Nanobody changes against a MerR family transcriptional regulator from Micromonospora

The target is a MerR family transcriptional regulator from Micromonospora, possibly only one domain of it.

Target sequence: MATVRIGAVAKATGCTPRALRHYEEHGLIASARAANGYREYDDGVVTRVRNIRHLLDAGLTLDDVRVFLPCLDGDVASAPPSPPVR
Starting nanobody, with both chains numbered sequentially: QVQLQESGGGLVQAGGSLRLSCAASAALSSFSYVGWYRQAPGKERAAAAAASSGGSTGAADSVKGRFTISRDNAKNTVYLQMNSLKPEDTAVYYCAAIRFGGSSRAYWGQGTQVTVSS

The predicted pose of the binder on its target:
């Protein structure tokens, strides 16, 4: 089972835990509650948060980013297309 | 530095269809995301449809099933197919594009007017 806590997501993405909760409130990421009440996220959440930040840094609003929801699970935020074959 | 130019807007009756085009001055493969936004009179500009470089697409709930974003990489052109148009779809429609990386703001076109009469 691959889950992470909010603190680990924050560290991996450079977001604050408050920003992550804000994204969750806007429906951009989802968590589940562990038996002891802690928030847990699947391990794909780091990629999704990086894509969310990419769009926000480009000047989009959180409501705009909701339209992009089906597009947020690919790793497009940090890498250009591969260079051509030599 | 990227130029985006929309076309295809106009006046159409409710229930009709239009296809908007957005010609880009750079290869579409240089963008991580492209999208169509609209601004209705008295409203803030809001996203209507979006696509990633990987081909996934999304749409606002108000237009799902009616609007489809697509692209033609050979023509460096992004399209918005709009079907079953309603008067509330009346807006200026803008094309936008976002490069890979995190260092630049989105590029925006000048907009094209779509008017849907009842």
């Amino acid at each position: 089972m691959a889950t992470v806590r909010i603190g680990a997501v924050a560290k991996a993405t450079g977001c604050t835990p408050r920003a992550l909760r804000h994204y969750e409130e806007h429906g951009l990421i989802a968590s589940a509650r562990a038996a002891n009440g802690y928030r847990e996220y699947d391990d794909g959440v780091v990629t999704r948060v990086r894509n969310i930040r990419h769009l926000l840094d480009a000047g989009l609003t959180l409501d705009d980013v909701r339209v992009f929801l089906p597009c947020l699970d690919g790793d497009v935020a940090s890498a250009p297309p591969s260079p051509p074959v030599r | 530095q990227v130029q985006l130019q929309e076309s295809g807007g106009g006046l159409v009756q409710a229930g009709g269809s239009l296809r908007l085009s957005c010609a880009a001055s750079a290869a579409l493969s240089s963008f991580s995301y492209v999208g169509w936004y609209r601004q209705a009179p008295g409203k803030e500009r809001a996203a209507a449809a979006a696509a990633s470089s990987g081909g996934s697409t999304g749409a606002a709930d108000s237009v799902k099933g009616r609007f489809t974003i697509s692209r033609d990489n050979a023509k460096n052109t992004v399209y918005l197919q709009m079907n079953s148009l309603k008067p509330e779809d009346t807006a200026v429609y803008y094309c936008a594009a976002i490069r890979f990386g995190g260092s630049s703001r989105a590029y925006w076109g000048q907009g094209t007017q779509v008017t849907v009469s009842s």

Every structure here is a computed model, and every effect on binding is a computational prediction, not a measurement.

Trial 1. The first mutant carries S29A + F100L + G101L + R105G, on the starting design. S29, in CDR1, only grazes the target's P81. The other three are in CDR3: F100 lies against V76, A79, P80 and P81, G101 comes near H54, and R105 skims D57 and A58. The combination is predicted to be strongly deleterious, so the starting design remains the current lead. L100 now rests on H54 instead of the proline-rich loop, and L101 gains only a light touch on A79. Elsewhere, the binder's S32 loses its H-bond to H54 and Y33 loses its H-bond to the backbone of C71. No new polar contact replaces them, which may be part of the cost.

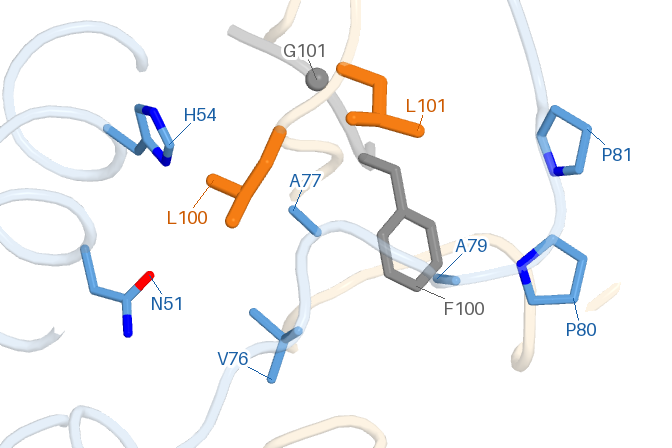
F100L and G101L, with the old side chains in gray, the new ones in orange and target residues including H54, V76, A79 and P80 in blue. Here and below, any dashes link polar atoms that lie close in one sampled model; the text counts only contacts that most of the models share.

Trial 2. This mutant combines Y33S + T57V + F100W + S104R. Y33, in CDR1, sits among H54, L55, F68, C71 and V76 and H-bonds to the backbone of C71. T57, in CDR2, brushes P70 and C71. In CDR3, F100 covers V76 and the A79 to P81 loop, while S104 lightly meets A58. Predicted binding is greatly reduced, and the lead is unchanged. The model no longer places this nanobody reliably, so its new contacts cannot be read. A likely contributor is Y33S, since a small polar serine cannot fill the space of an aromatic ring among apolar residues, but the four changes are not separated.

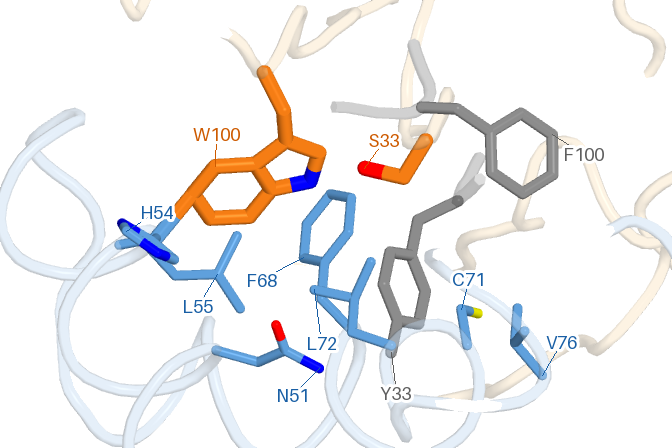
Y33S and F100W, shown with target residues including H54, L55, F68, C71 and V76.

Trial 3. Y33N + S52M + S56N + T57E puts one change in CDR1 and three in CDR2. Y33 has the contacts just described, S52 and S56 both rest on C71, and T57 lies at the edge of P70 and C71. The mutant is expected to lose a great deal of affinity, and it is set aside. Again the modelled placement is too uncertain to give contacts. Asparagine is polar and lacks the ring, so it probably suits the apolar surroundings of Y33 poorly; the CDR2 changes may also contribute.

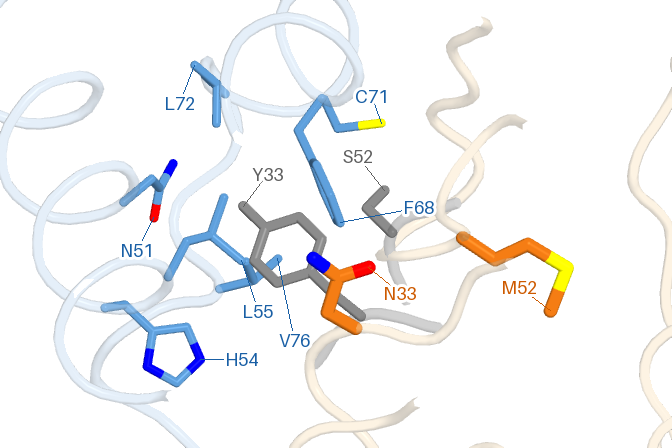
Y33N and S52M, with the mutant laid onto the earlier design's pose near target residues including L55, F68, C71 and V76.

Trial 4. Here the changes are Y33L + S52A + R99V + R105K. Y33 and S52 meet the target as before. R99, in CDR3, makes an H-bond to H54 through its backbone, and R105 sits loosely by D57 and A58. This mutant is predicted to be deleterious, though less severely than the previous ones, and the lead stands. L33 keeps F68 and C71 and adds L72, but gives up H54, L55, V76 and the H-bond to C71. A52 still rests on C71, V99 has no steady contact, and S32 loses its H-bond to H54. Leucine is apolar but not aromatic, so it may replace only part of what tyrosine does.

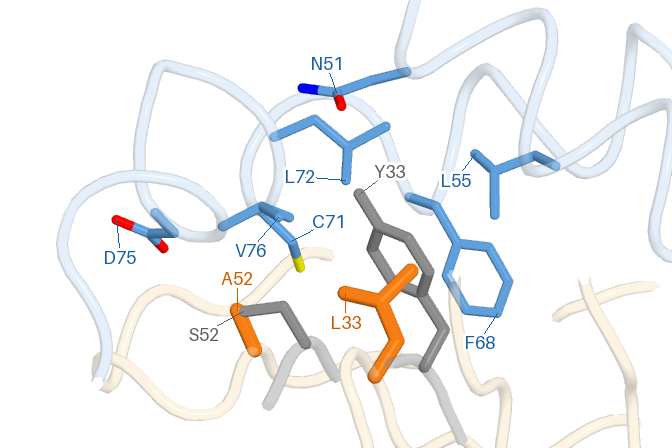
Y33L and S52A, shown with target residues including L55, F68, C71, L72 and V76.

Trial 5. Only two residues change, G58A + R105P. G58, in CDR2, passes close to V67, P70 and C71 with no side chain of its own, and R105 is the CDR3 arginine near D57 and A58. Together they are expected to reduce affinity sharply, so neither is kept. The pose is not dependable enough to list contacts. Space beside G58 may be tight even for a methyl group, but R105P also removes a positive charge near D57, and the trial cannot tell the two apart.

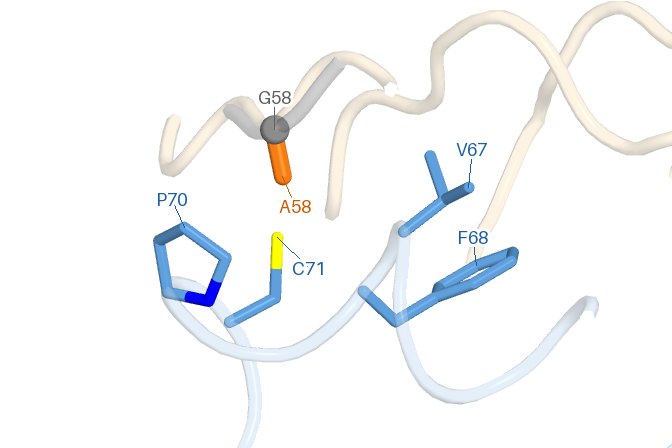
G58A, with the mutant laid onto the earlier design's pose near target residues V67, F68, P70 and C71.

Trial 6. S52T + A59Y alters CDR2 alone. S52 rests on C71, and A59 just reaches V67. Predicted binding is reduced, and the lead does not change. Both new residues keep their old neighbors: T52 stays on C71, and Y59 gains nothing firm from its much larger side chain. The differences lie elsewhere, as I98 and F100 in CDR3 shift their packing and S32 loses its H-bond to H54. That uncompensated polar loss may explain the drop.

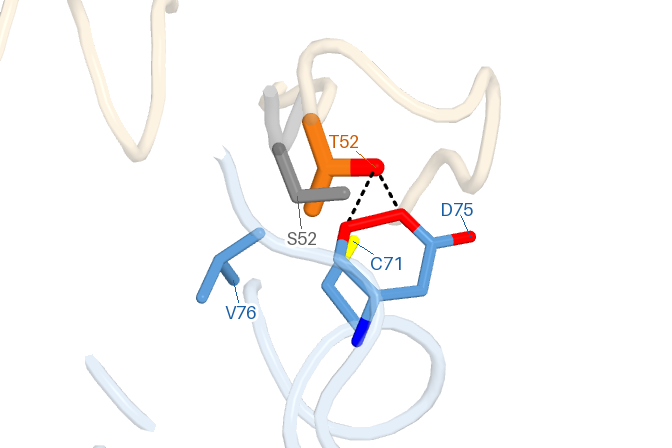
S52T, shown with target residues C71, D75 and V76.

Trial 7. Y33F + G102Y removes a hydroxyl in CDR1 and adds an aromatic side chain in CDR3. Y33 packs among H54, L55, F68, C71 and V76 and H-bonds to the backbone of C71, whereas G102 has no steady contact. The pair is predicted to be neutral, and the lead is retained. F33 keeps L55, F68, C71 and V76, and Y102 reaches P83 and P84. S32 gives up H54, but it and S53 now H-bond to the backbone of the target's A77. The retained aromatic ring and these new H-bonds probably offset what is lost.

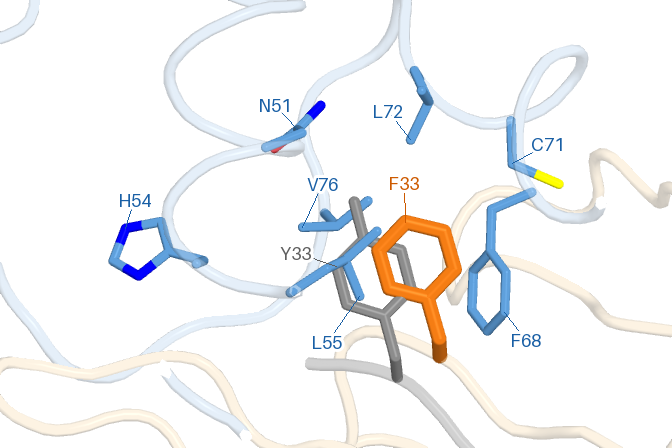
Y33F, shown with target residues including H54, L55, F68, C71 and V76.

Trial 8. The changes are G58L + F100D. G58 lies close to V67, P70 and C71, and F100 covers V76, A79, P80 and P81. This mutant is predicted to be severely deleterious and is not carried forward. No trustworthy contacts emerge from the model. Aspartate places a negative charge where an apolar ring met mostly apolar residues, a plausible source of trouble, though the bulk added at G58 could matter as much.

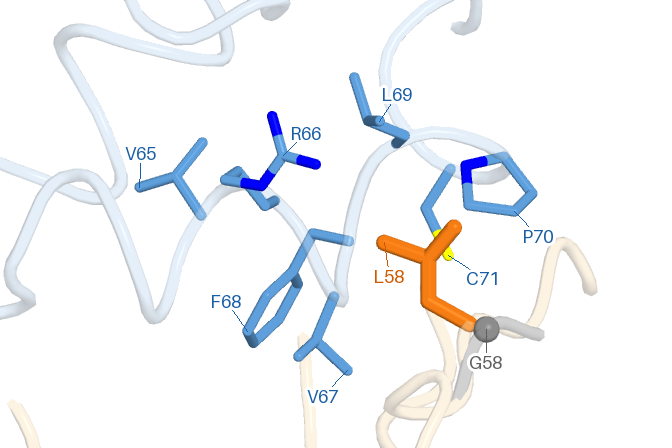
G58L, with the mutant laid onto the earlier design's pose near target residues including V67, F68, P70 and C71.

Trial 9. Y33F returns, now with G102H + R105L + A106W in CDR3. Y33 and R105 have their familiar contacts, G102 has none that is steady, and A106 shares a backbone-to-backbone H-bond with A58. A large loss of affinity is expected, leaving the lead in place. The nanobody's position is again unclear. Y33F was tolerated beside G102Y, so suspicion falls on the three CDR3 changes, without singling one out.

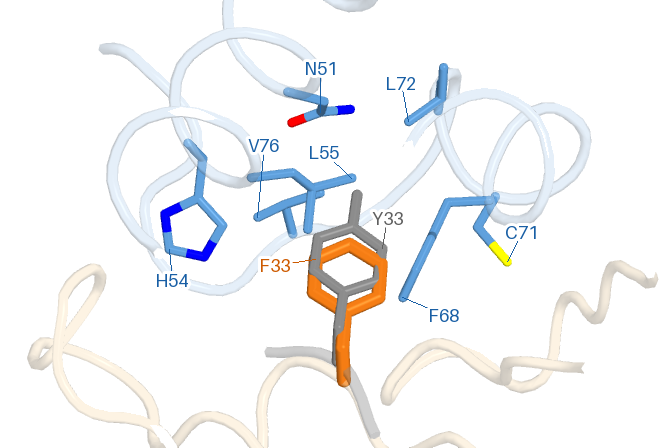
Y33F, shown with target residues including H54, L55, F68, C71 and V76.

Trial 10. Y33I + V34Y + S52L + G58V changes two positions in each of CDR1 and CDR2. V34 only brushes F68; Y33, S52 and G58 are as described above. The computed effect on binding is unfavorable, and the lead survives. The whole pose shifts. I33 keeps only F68, and Y34 has no steady contact, while L52 spreads over F68, C71 and V76, and V58 settles on V67 and F68. The extra apolar contact in CDR2 evidently does not compensate in the prediction, perhaps because the aromatic ring at position 33 is gone.

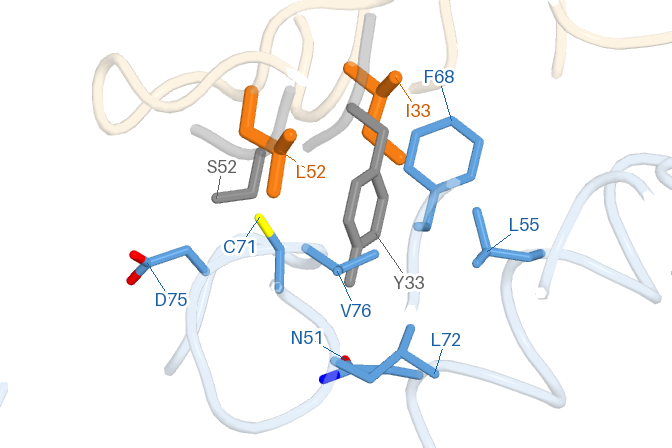
Y33I and S52L, shown with target residues including L55, F68, C71, L72 and V76.

Trial 11. This mutant brings together Y33N + G58W + G101E + S104M. Y33 is the buried CDR1 tyrosine, G58 the CDR2 glycine near V67, P70 and C71, G101 lies near H54, and S104 near A58. Affinity is expected to fall steeply, and nothing is adopted. The model offers no reliable set of contacts. Polar asparagine is once more a doubtful substitute for the ring of Y33, but the large tryptophan and the added negative charge are equally open to blame.

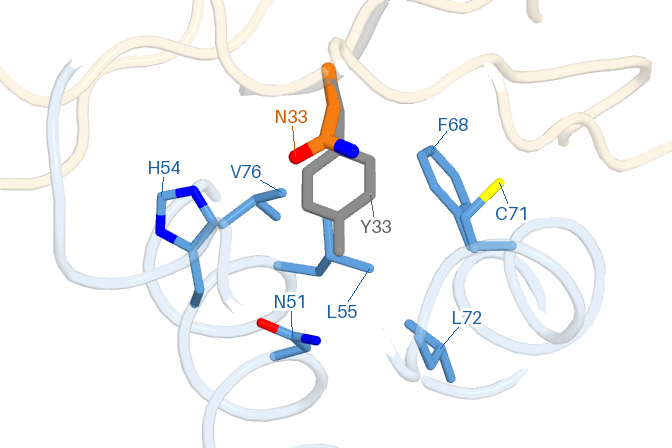
Y33N, with the mutant laid onto the earlier design's pose near target residues including H54, L55, F68 and C71.

Trial 12. F100I + A106H changes two CDR3 positions. F100 lies on V76, A79, P80 and P81, and A106 pairs backbone to backbone with A58. Predicted binding is essentially unchanged, so the lead stays as it is. I100 moves to H54 and forms a backbone-to-backbone H-bond with A79. H106 H-bonds to the backbone of A58 through its side chain and packs against L60. Y33 loses its H-bond to C71, but S32 and S53 both H-bond to the backbone of A77, which may balance the account.

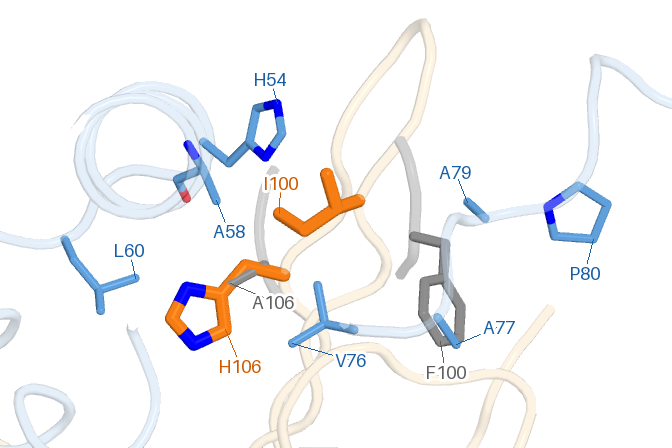
F100I and A106H, shown with target residues including H54, A58, L60, V76 and A79.

Trial 13. The same two positions change again, as F100V + A106R, still on the starting design. F100 covers V76 and the A79 to P81 loop, and A106 has its backbone pairing with A58. This mutant is predicted to be beneficial and becomes the current lead, with V100 and R106 carried forward. V100 rests on H54 and S78 and pairs with A79 through the backbone. R106 H-bonds to the backbone of G59 and packs on G59 and L60. S32 and S53 again H-bond to the backbone of A77. The long, polar arginine probably helps by reaching the G59 loop, but the pair was tested only together.

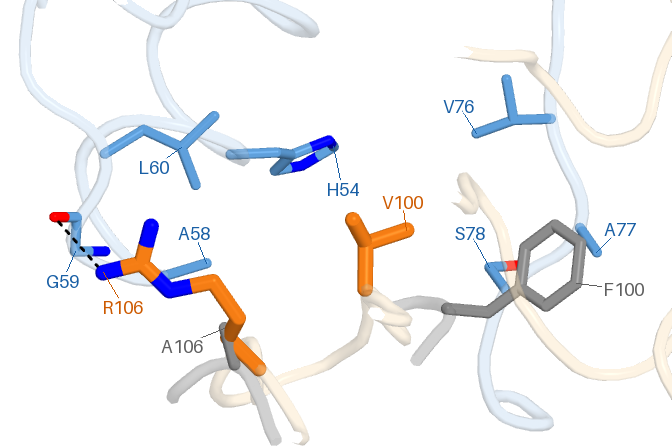
F100V and A106R, shown with target residues including H54, G59, L60, A77 and S78.

Trial 14. On the new lead, the changes are S32E + G54L + G101R + S103I. S32, in CDR1, packs on V76 and H-bonds to the backbone of A77. G54, in CDR2, has no steady contact, while in CDR3 G101 grazes A79 and S103 grazes D57. The combination is expected to enhance affinity, and all four changes join the lead. E32 keeps V76 but loses the H-bond to A77. R101 takes over there, H-bonding to the backbone of A77 and A79, and L54 packs on G74 and V76. I103 finds no steady contact. R106 also gains a salt bridge with D64. The added polar contacts from the two arginines are a likely source of the gain, though no single change is isolated.

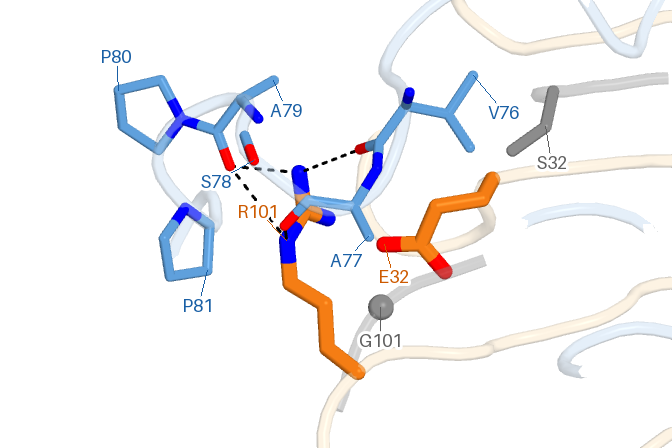
G101R and S32E, shown with target residues including V76, A77, S78 and A79.

Trial 15. A51N + S53N + G58S + R105L is built on that lead. In CDR2, A51 lightly meets C71, S53 lightly meets V76, and G58 skirts V67, P70 and C71; in CDR3, R105 now only brushes A58. Predicted binding is much reduced, and the lead is kept. Yet N53 H-bonds to the backbone of V76, and S58 H-bonds to the backbone of V67 and packs on P70. The backbone H-bond from A47 to D64 disappears. The contacts do not account for so large a drop.

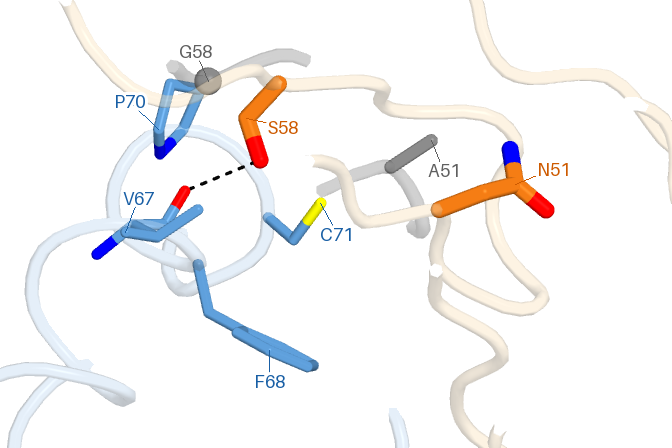
G58S and A51N, shown with target residues V67, F68, P70 and C71.

Trial 16. Two CDR3 residues change, S104A + R106M. S104 H-bonds to the backbone of H54 and packs on D57 and A58. R106 H-bonds to the backbone of G59, packs on G59 and L60, and forms the salt bridge with D64. The mutant is predicted to be neutral, so the lead remains. A104 keeps its packing, and M106 rests on A58 and L60 without a charge to offer D64. Y37, in the framework, now H-bonds to D64, which may make up for part of the loss.

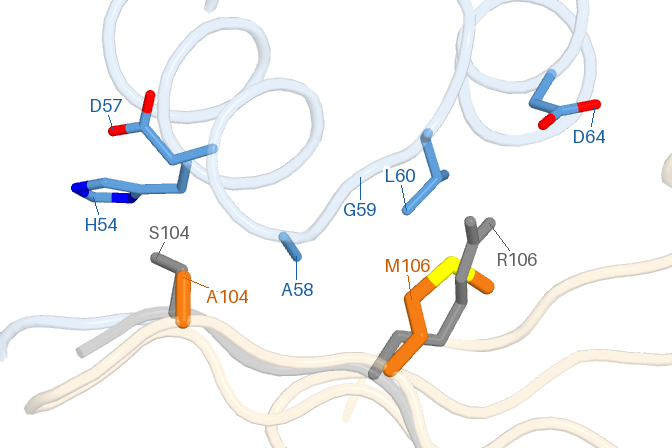
R106M and S104A, shown with target residues including H54, D57, G59, L60 and D64.

Trial 17. S104A appears again, with V34Y + A51L + A59L. S104 has the contacts just given, while V34, A51 and A59 lightly touch F68, C71 and V67 respectively. No real change in affinity is expected, and the lead is not replaced. A104 still packs on D57 and A58, and the three larger side chains touch the same residues as lightly as before. A50 adds packing on V67. Added size that wins little contact of its own probably has little to offer here.

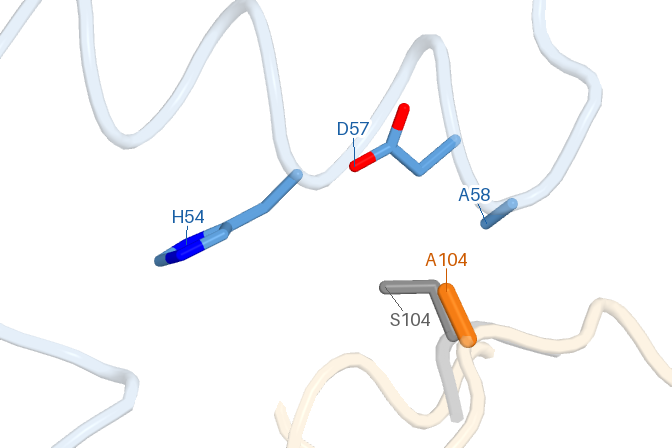
S104A, shown with target residues H54, D57 and A58.

The best design overall is the mutant from trial 14, which carries S32E, G54L, F100V, G101R, S103I and A106R. It is predicted to bind far better than the starting nanobody, and its modelled interface is held with moderate confidence.

Best design: QVQLQESGGGLVQAGGSLRLSCAASAALSSFEYVGWYRQAPGKERAAAAAASSLGSTGAADSVKGRFTISRDNAKNTVYLQMNSLKPEDTAVYYCAAIRVRGISRRYWGQGTQVTVSS

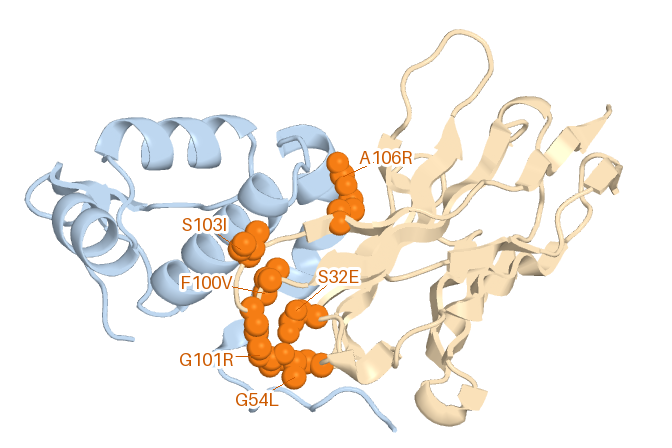
The whole final complex, with the target in pale blue, the binder in pale orange and the side chains that differ from the start as orange spheres.

What this target wants, as far as the predictions show, is an aromatic side chain at the center and well-placed polar groups around it. Binder position 33 sits among L55, F68, C71 and V76. Tyrosine serves there, and phenylalanine held its ground in one of two combinations; every mutant with serine, asparagine, leucine or isoleucine lost predicted affinity, always alongside other changes.

CDR2 packs closely against the target near C71, and the predictions favor leaving S52 and G58 alone. Every mutant that altered either one fell, even when new contacts formed, though neither was tested by itself. At position 54, by contrast, leucine belongs to the best design and reaches G74 and V76.

In CDR3, position 100 favors valine, with isoleucine neutral in its pair; the mutants with leucine, tryptophan or aspartate fell sharply. Position 106 suits a long side chain that can reach G59 and L60. Arginine adds a salt bridge with D64, yet methionine was tolerated, so the charge seems useful rather than essential. Arginine at 101 can H-bond to the exposed backbone of A77 and A79, while leucine and glutamate there appeared only in poor combinations. R105 is best kept, since every mutant that replaced it declined, again never alone. S104 can become alanine at little predicted cost.

One broader pattern deserves attention. When S32 lost its H-bond to H54, the readable mutants held or gained predicted affinity only if the binder found new H-bonds to the backbone of A77. A design that disturbs this edge should therefore supply a polar partner for A77, and should not count on extra apolar bulk to make up the difference.